# Fitting a nanobody to a zinc ribbon protein

A phenylalanine flanked by a cysteine and an aspartate marks this site on a putative zinc ribbon domain-containing protein from Bacteroidota. Our binder is a nanobody of 119 residues, numbered sequentially rather than by an antibody scheme. Every structure and binding effect here is computed, not measured.

Target sequence: MKTTDMNICQNCGIPIRSMSDFGTYADGSANTDYCFDCYQDGLFTDHIITLEEKMARNIAIAQKLGMTRSKAHQMAKSKLRGLSRWHKSRKKVSSKKKEQGDT

Starting nanobody: QVQLVESGGGLVQAGGSLRLSCAASGSIPGINPMGWYRQAPGKQRELVAAITRGGATLYADSVKGRFTISRDNAKNTVYLQMNSLKPGDTAVYYCNLKQKILYEIEQYWGQGTQVTVSS

A model of the two together, with the target as the first chain:
Amino acid sequence: MKTTDMNICQNCGIPIRSMSDFGTYADGSANTDYCFDCYQDGLFTDHIITLEEKMARNIAIAQKLGMTRSKAHQMAKSKLRGLSRWHKSRKKVSSKKKEQGDT
Amino acid sequence: QVQLVESGGGLVQAGGSLRLSCAASGSIPGINPMGWYRQAPGKQRELVAAITRGGATLYADSVKGRFTISRDNAKNTVYLQMNSLKPGDTAVYYCNLKQKILYEIEQYWGQGTQVTVSS
């Protein structure tokens, strides 16, 4: 499957296959970076949530759907850690460590 | 295991009004995004209106100002009030419910209800 044929929600990692599945700004226009469930009326719907909390929640759901814990963890890492919503938090920590330890 | 039942379609003259209803039943955890799509002969199915879990609404440009989507969360029912109908609104209208399940969107569709607008 080609990623050029669809967008990936940068908050939760789902593929967005329809124009109606995008999140919305306050004026009703589409935000193509996020899905309808994650971004509404110009705001994220999940207030004050860390990547770790998001992963834990997704792992629990995956296990309830029948995945082993190990597979659920692997999938959550692969689906979530590369998303831009969580990238800035990791990059901020990396930048600080880079200034101190890597010259 | 989600069932959607549409009603309210029919034949109406241009300028008239119709109100569509769609009741959702079955295994529906919580409040889910719902919407209306339509498909005219020879055309692709297109979004008409959607309402999110939080109550935000989205409309196709062609219906904005004429159609209003609303919902009754207690009844798991979504409505489409269609005013100032035009022959170009003629289509089969489908109710849609979306569930986000982990890394995918699962969709449920009704059987569709015919709306015919005569000139």

That phenylalanine, target F36, meets binder P33 from CDR1 and K98 and I105 from CDR3. Around it lie the target's polar S20, D21, D37 and Q40, while binder L102 and Y103 reach a helical surface. Each candidate is made from, and compared with, the best design so far, which I call the template.

## Candidate 1: K98→F

With K98→F, predicted affinity falls below the template's. The lysine hydrogen-bonds to target S20 and forms a salt bridge with D21. Phenylalanine lies against both but can bond with neither, which probably explains the loss.

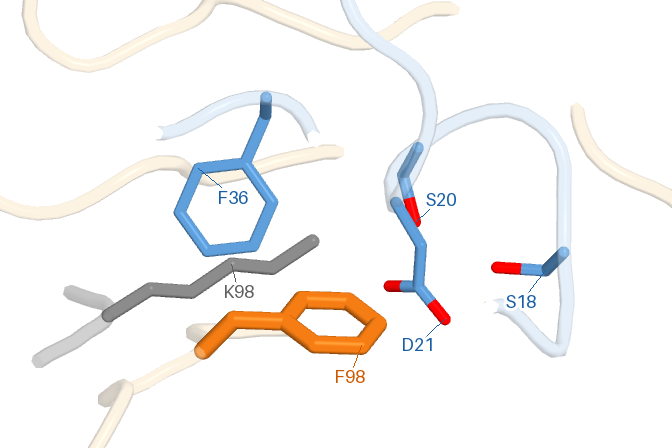
K98→F beside target S18, S20, D21 and F36, with the old side chain gray, the new one orange and the target's residues blue. These views use one predicted model apiece and draw its polar contacts as dashes; the text goes by what most predictions agree on, which may be fewer bonds.

## Candidate 2: Y103→F + I105→K

When Y103→F + I105→K is introduced, the modelled complex is weaker. In the template, Y103 hydrogen-bonds to target N58, and I105 rests on I14, D21 and F36. The variant cannot be placed reliably, so the missing hydroxyl, the new charge or both could be responsible.

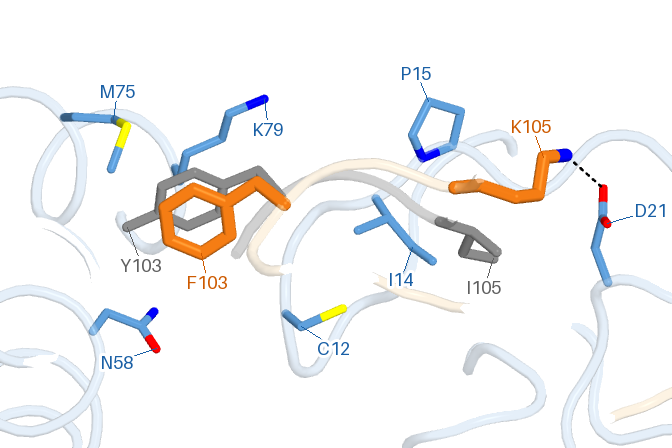
Y103→F + I105→K with target I14, D21, N58, M75 and K79.

## Candidate 3: T52→L + L58→D

The T52→L + L58→D change in CDR2 is predicted to be about neutral for binding. Position 52 trades a hydrogen bond to target Q40 for packing against S20, while position 58 leaves S20 and only grazes M19. These shifts may offset each other, and the template stays.

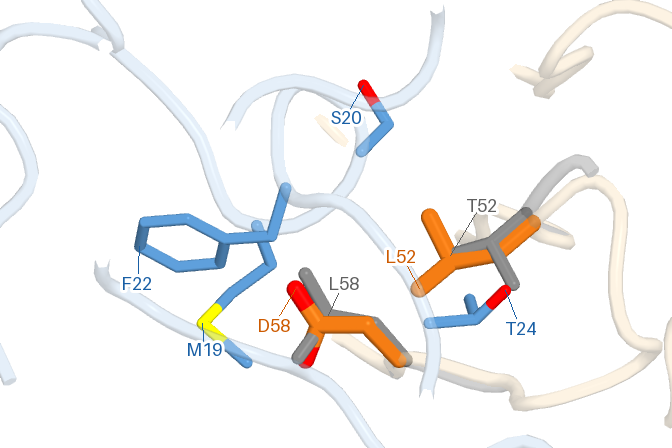
T52→L + L58→D near target M19, S20, F22 and T24, with the old binder laid onto the new pose.

## Candidate 4: K100→W + E104→V

There is reason to expect that K100→W + E104→V weakens binding. Tryptophan keeps this part of CDR3 against target I14 but gives up the salt bridge to D37, and binder K98 and I105 both come off target F36. Position 104 is peripheral before and after, so I suspect the lysine's loss, though the pair cannot prove it.

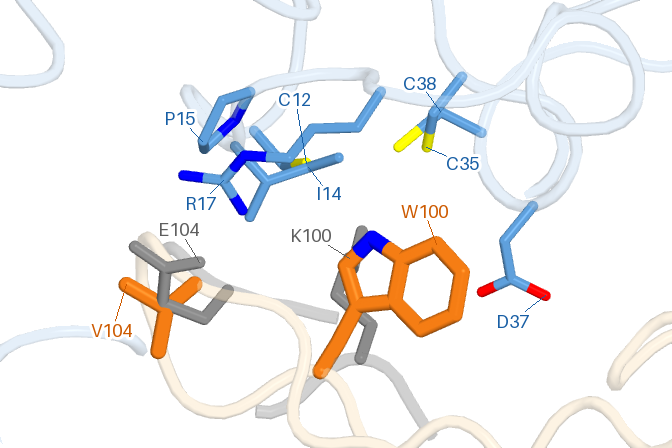
K100→W + E104→V with target I14, P15, C35 and D37.

## Candidate 5: I101→E

For I101→E, computed affinity improves, and the mutation enters the template. This CDR3 isoleucine only brushes target L65, and glutamate finds no lasting partner. Elsewhere, binder L58 gains target M19, K98 bonds to S18 and K100 meets F36, while R53 loses its salt bridge to D37. The benefit may be indirect, since the local contacts do not explain it.

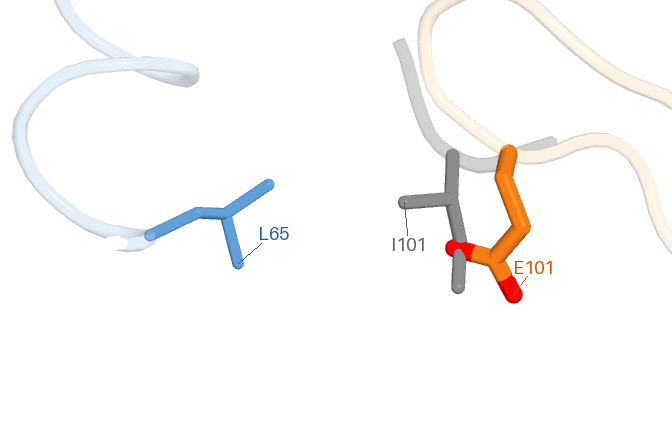
I101→E beside target L65.

## Candidate 6: I31→P + P33→V

Once I31→P + P33→V is in CDR1, the predicted complex is much tighter, and both mutations carry forward. Proline sits against target D37, where isoleucine had no stable contact, and valine keeps position 33 on F36. Binder T52 now engages both F36 and Q40, and framework L47 reaches target M19. Moving the proline may favor a better-fitting loop shape, but this pair does not separate the contributions.

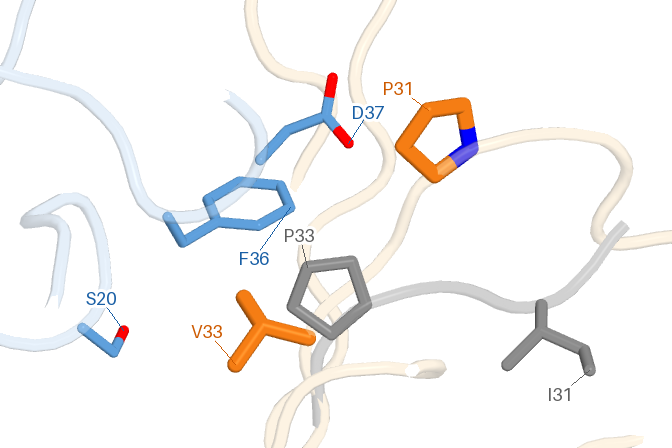
I31→P + P33→V with target S20, F36 and D37, the old binder superposed on the new pose.

## Candidate 7: Y103→Q

The Y103→Q mutation is predicted to hurt binding. Tyrosine bonds to target N58 and lies against M75 and K79, whereas glutamine only skims the surface. Neighboring binder L102 also loses target N58 and I61. A flexible polar group apparently cannot stand in for the ring.

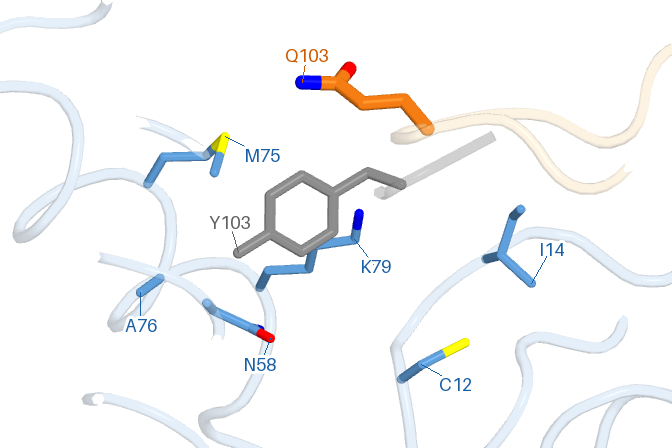
Y103→Q among target N58, M75, A76 and K79.

## Candidate 8: T52→Y + A56→S

We can expect T52→Y + A56→S to make binding weaker. Tyrosine retains threonine's contacts with target F36 and Q40 and adds a hydrogen bond to D37. Serine exchanges alanine's packing on Q40 for a bond to D41. Binder L58 does lose target S29 and A30, but the contacts offer no clear explanation. Extra hydrogen bonds need not pay when water can supply them too.

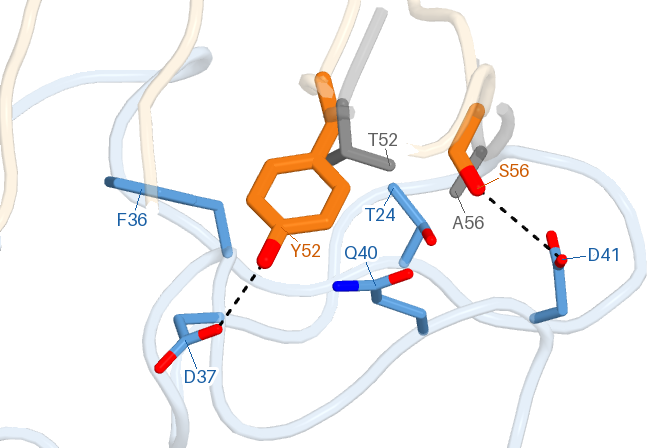
T52→Y + A56→S with target F36, D37, Q40 and D41.

## Candidate 9: P31→R + E104→D

With P31→R + E104→D, modelled affinity drops. Arginine forms a salt bridge and a backbone hydrogen bond with target D37, and position 104 keeps the salt bridge it now has with R17. However, binder T52 loses target F36 and Q40. That loss, or the loss of proline's rigidity, may outweigh the new bonds.

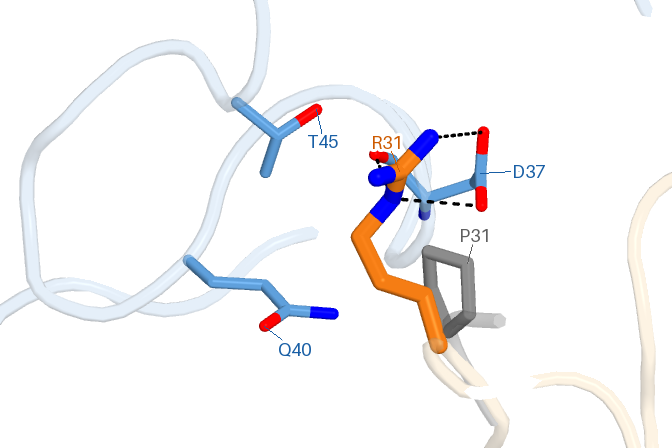
P31→R with target D37, Q40 and T45, the old binder laid onto the new pose.

## Candidate 10: Y103→F

When Y103→F is introduced alone, the computed complex is weaker. Removing the hydroxyl removes the bond to target N58, and the ring holds on only to M75. Binder L102 also slips off target A62. The hydroxyl therefore seems to help seat this end of CDR3.

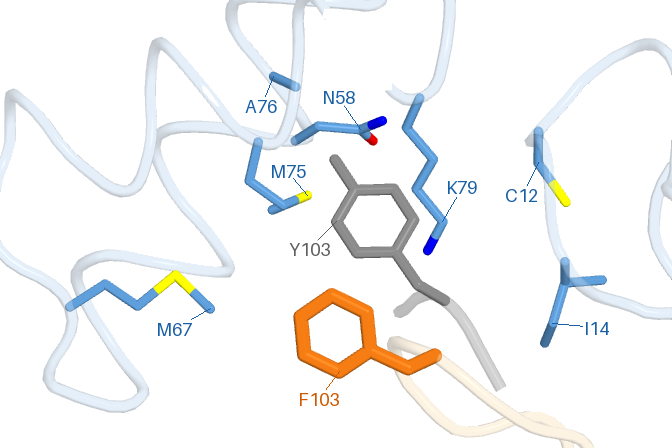
Y103→F beside target N58, M75 and K79.

## Candidate 11: A56→T + K98→I

The A56→T + K98→I change hurts predicted binding. Threonine adds hydrogen bonds to target Q40 and D41, although binder T52 loses its own hold on Q40. Isoleucine still touches target D21 but forfeits the salt bridge and the bonds to S18 and S20. New bonds from binder Y37 and N96 to S20 apparently do not compensate. As in candidate 1, a nonpolar residue at 98 is a plausible cause.

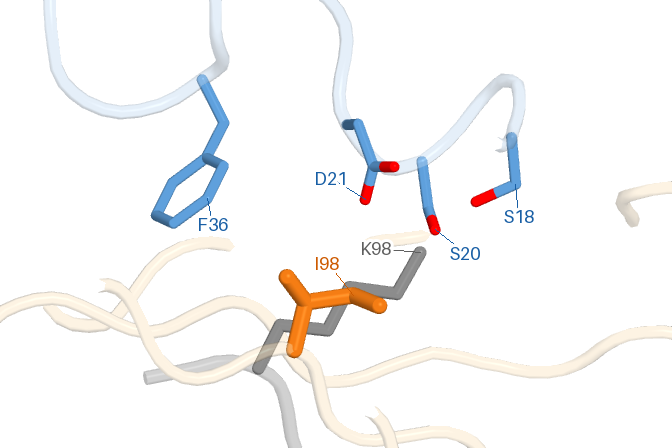
K98→I with target S18, S20, D21 and F36.

## Candidate 12: N32→I + Y103→I

N32→I + Y103→I is expected to weaken binding. Position 32 scarcely reaches target F36 with either side chain. At 103, isoleucine loses the bond to N58 and most of the contact with M75 and K79, while binder L102 shifts from N58 toward L65 and M75. Hydrophobicity alone seems insufficient at 103.

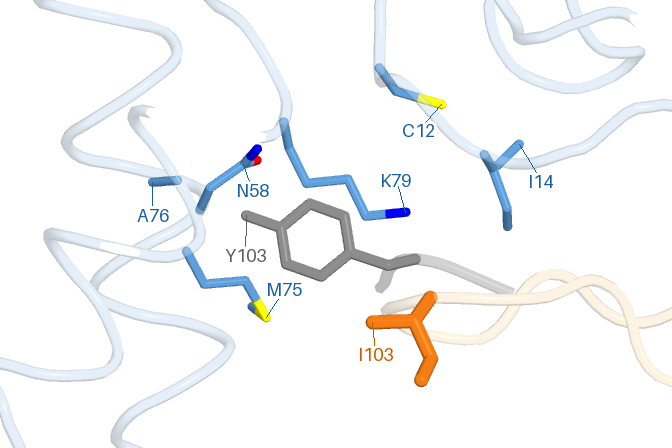
Y103→I near target I14, N58, M75 and K79.

## Candidate 13: N32→S + L102→E

With N32→S + L102→E in place, the modelled complex is far weaker. Position 32 again remains marginal. Leucine covers target N58, I61 and A62, whereas glutamate lies against L65, and binder Y103 loses N58 and K79. A carboxylate is costly to strip of water and probably suits this largely nonpolar patch poorly.

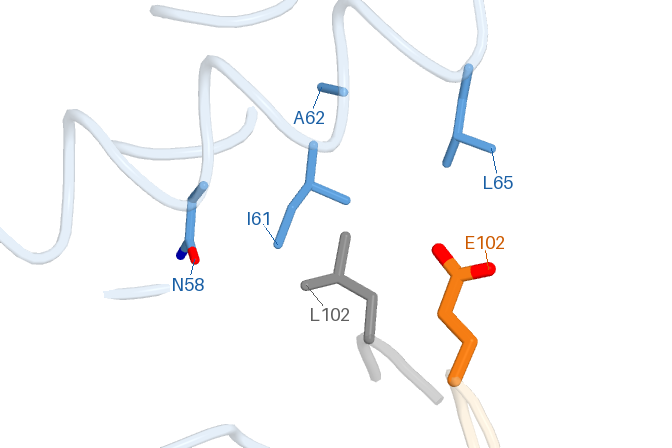
L102→E with target N58, I61, A62 and L65.

## Candidate 14: P31→V

For P31→V, predicted affinity falls steeply. Valine touches target D37 as proline does, though binder T52 loses target F36 and L58 loses S29. Such modest changes hardly account for the size of the drop. My inference is that proline matters through its constraint on the CDR1 backbone.

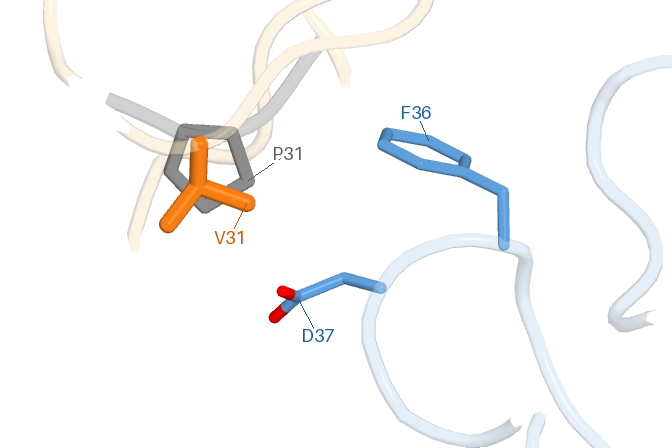
P31→V beside target F36 and D37.

## Candidate 15: L58→M + K98→N

The L58→M + K98→N change helps computed binding, and both mutations join the template. Methionine keeps target T24 and A30 but releases M19 and S29. Asparagine keeps the bond to S18 and replaces the D21 salt bridge with a hydrogen bond, while binder Y37, A50 and N96 close around target S20.

Those S20 contacts also appear in candidate 11, so a shorter residue at 98 may make room for them, with asparagine preserving polar bonds as well. Neither mutation is tested alone.

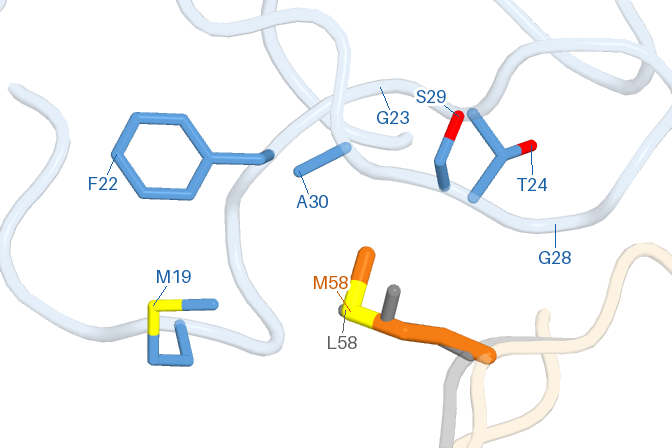
L58→M among target M19, T24, S29 and A30.

## Candidate 16: M58→V + Y103→I

There is reason to expect that M58→V + Y103→I makes binding much weaker. The pair removes the methionine lying on target T24 and A30 and the tyrosine bonded to N58. No dependable pose emerges, so the new contacts are unknown, but the result agrees with the earlier replacements at 103.

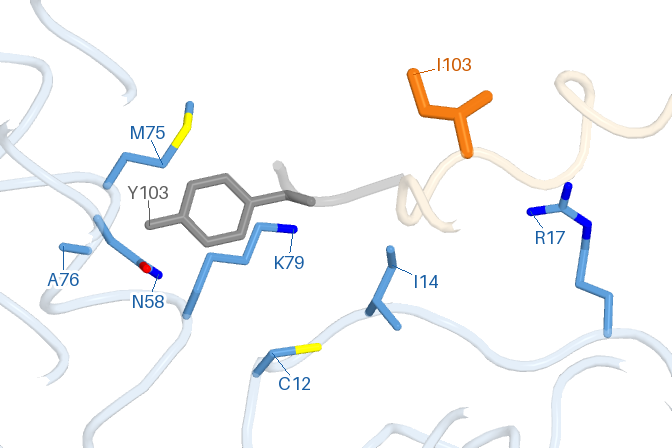
Y103→I with target N58, M75 and K79, the variant laid onto the earlier design's pose.

## Candidate 17: Y103→K + E104→Q

With Y103→K + E104→Q, predicted affinity is far below the template's. E104 only grazes target I14 in this template, whereas Y103 engages N58, M75 and K79. Lysine removes the ring and could bring a like charge near target K79, but the variant's placement is too uncertain to confirm that.

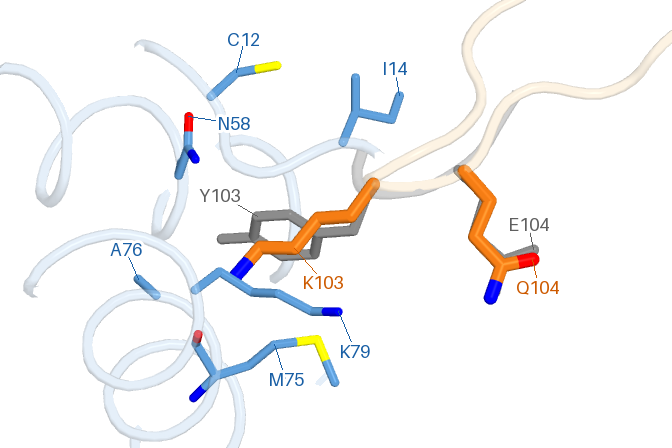
Y103→K + E104→Q with target I14, N58, M75 and K79, the variant superposed on the earlier design's pose.

## What this target wants

The best design overall is candidate 15, which carries I31→P + P33→V + L58→M + K98→N + I101→E. It is predicted to bind far better than the starting nanobody, with a confidently modelled interface.

Final nanobody: QVQLVESGGGLVQAGGSLRLSCAASGSIPGPNVMGWYRQAPGKQRELVAAITRGGATMYADSVKGRFTISRDNAKNTVYLQMNSLKPGDTAVYYCNLNQKELYEIEQYWGQGTQVTVSS

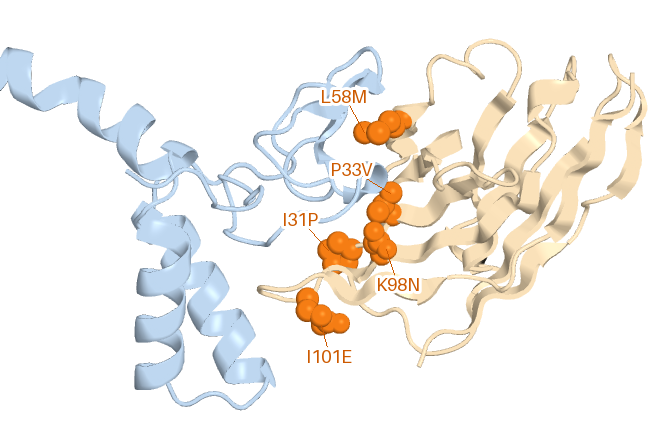
The whole final complex, with the target pale blue, the binder pale orange and the side chains that differ from the start as orange spheres.

On the target's helices, the predictions favor leucine at binder position 102, against I61 and A62, and tyrosine at 103, offering a ring to M75 and K79 and a hydroxyl to N58. Around target F36 and D37, they favor proline at 31, accompanied by valine at 33, a small hydrogen-bonding residue at 52 for Q40, and lysine at 100 for the salt bridge. Binder I105 adds nonpolar contact with target I14.

The target's S18, S20 and D21 are best met by hydrogen-bonding side chains, here binder N98, N96 and Y37. A positive charge at 98 appears dispensable, at least alongside M58.

The predictions argue against nonpolar residues at 98, replacing P31 or Y103 and, more tentatively, an acid at 102 or a bulky aromatic at 100. They also favor preserving existing contacts over adding polar bonds that displace a neighbor.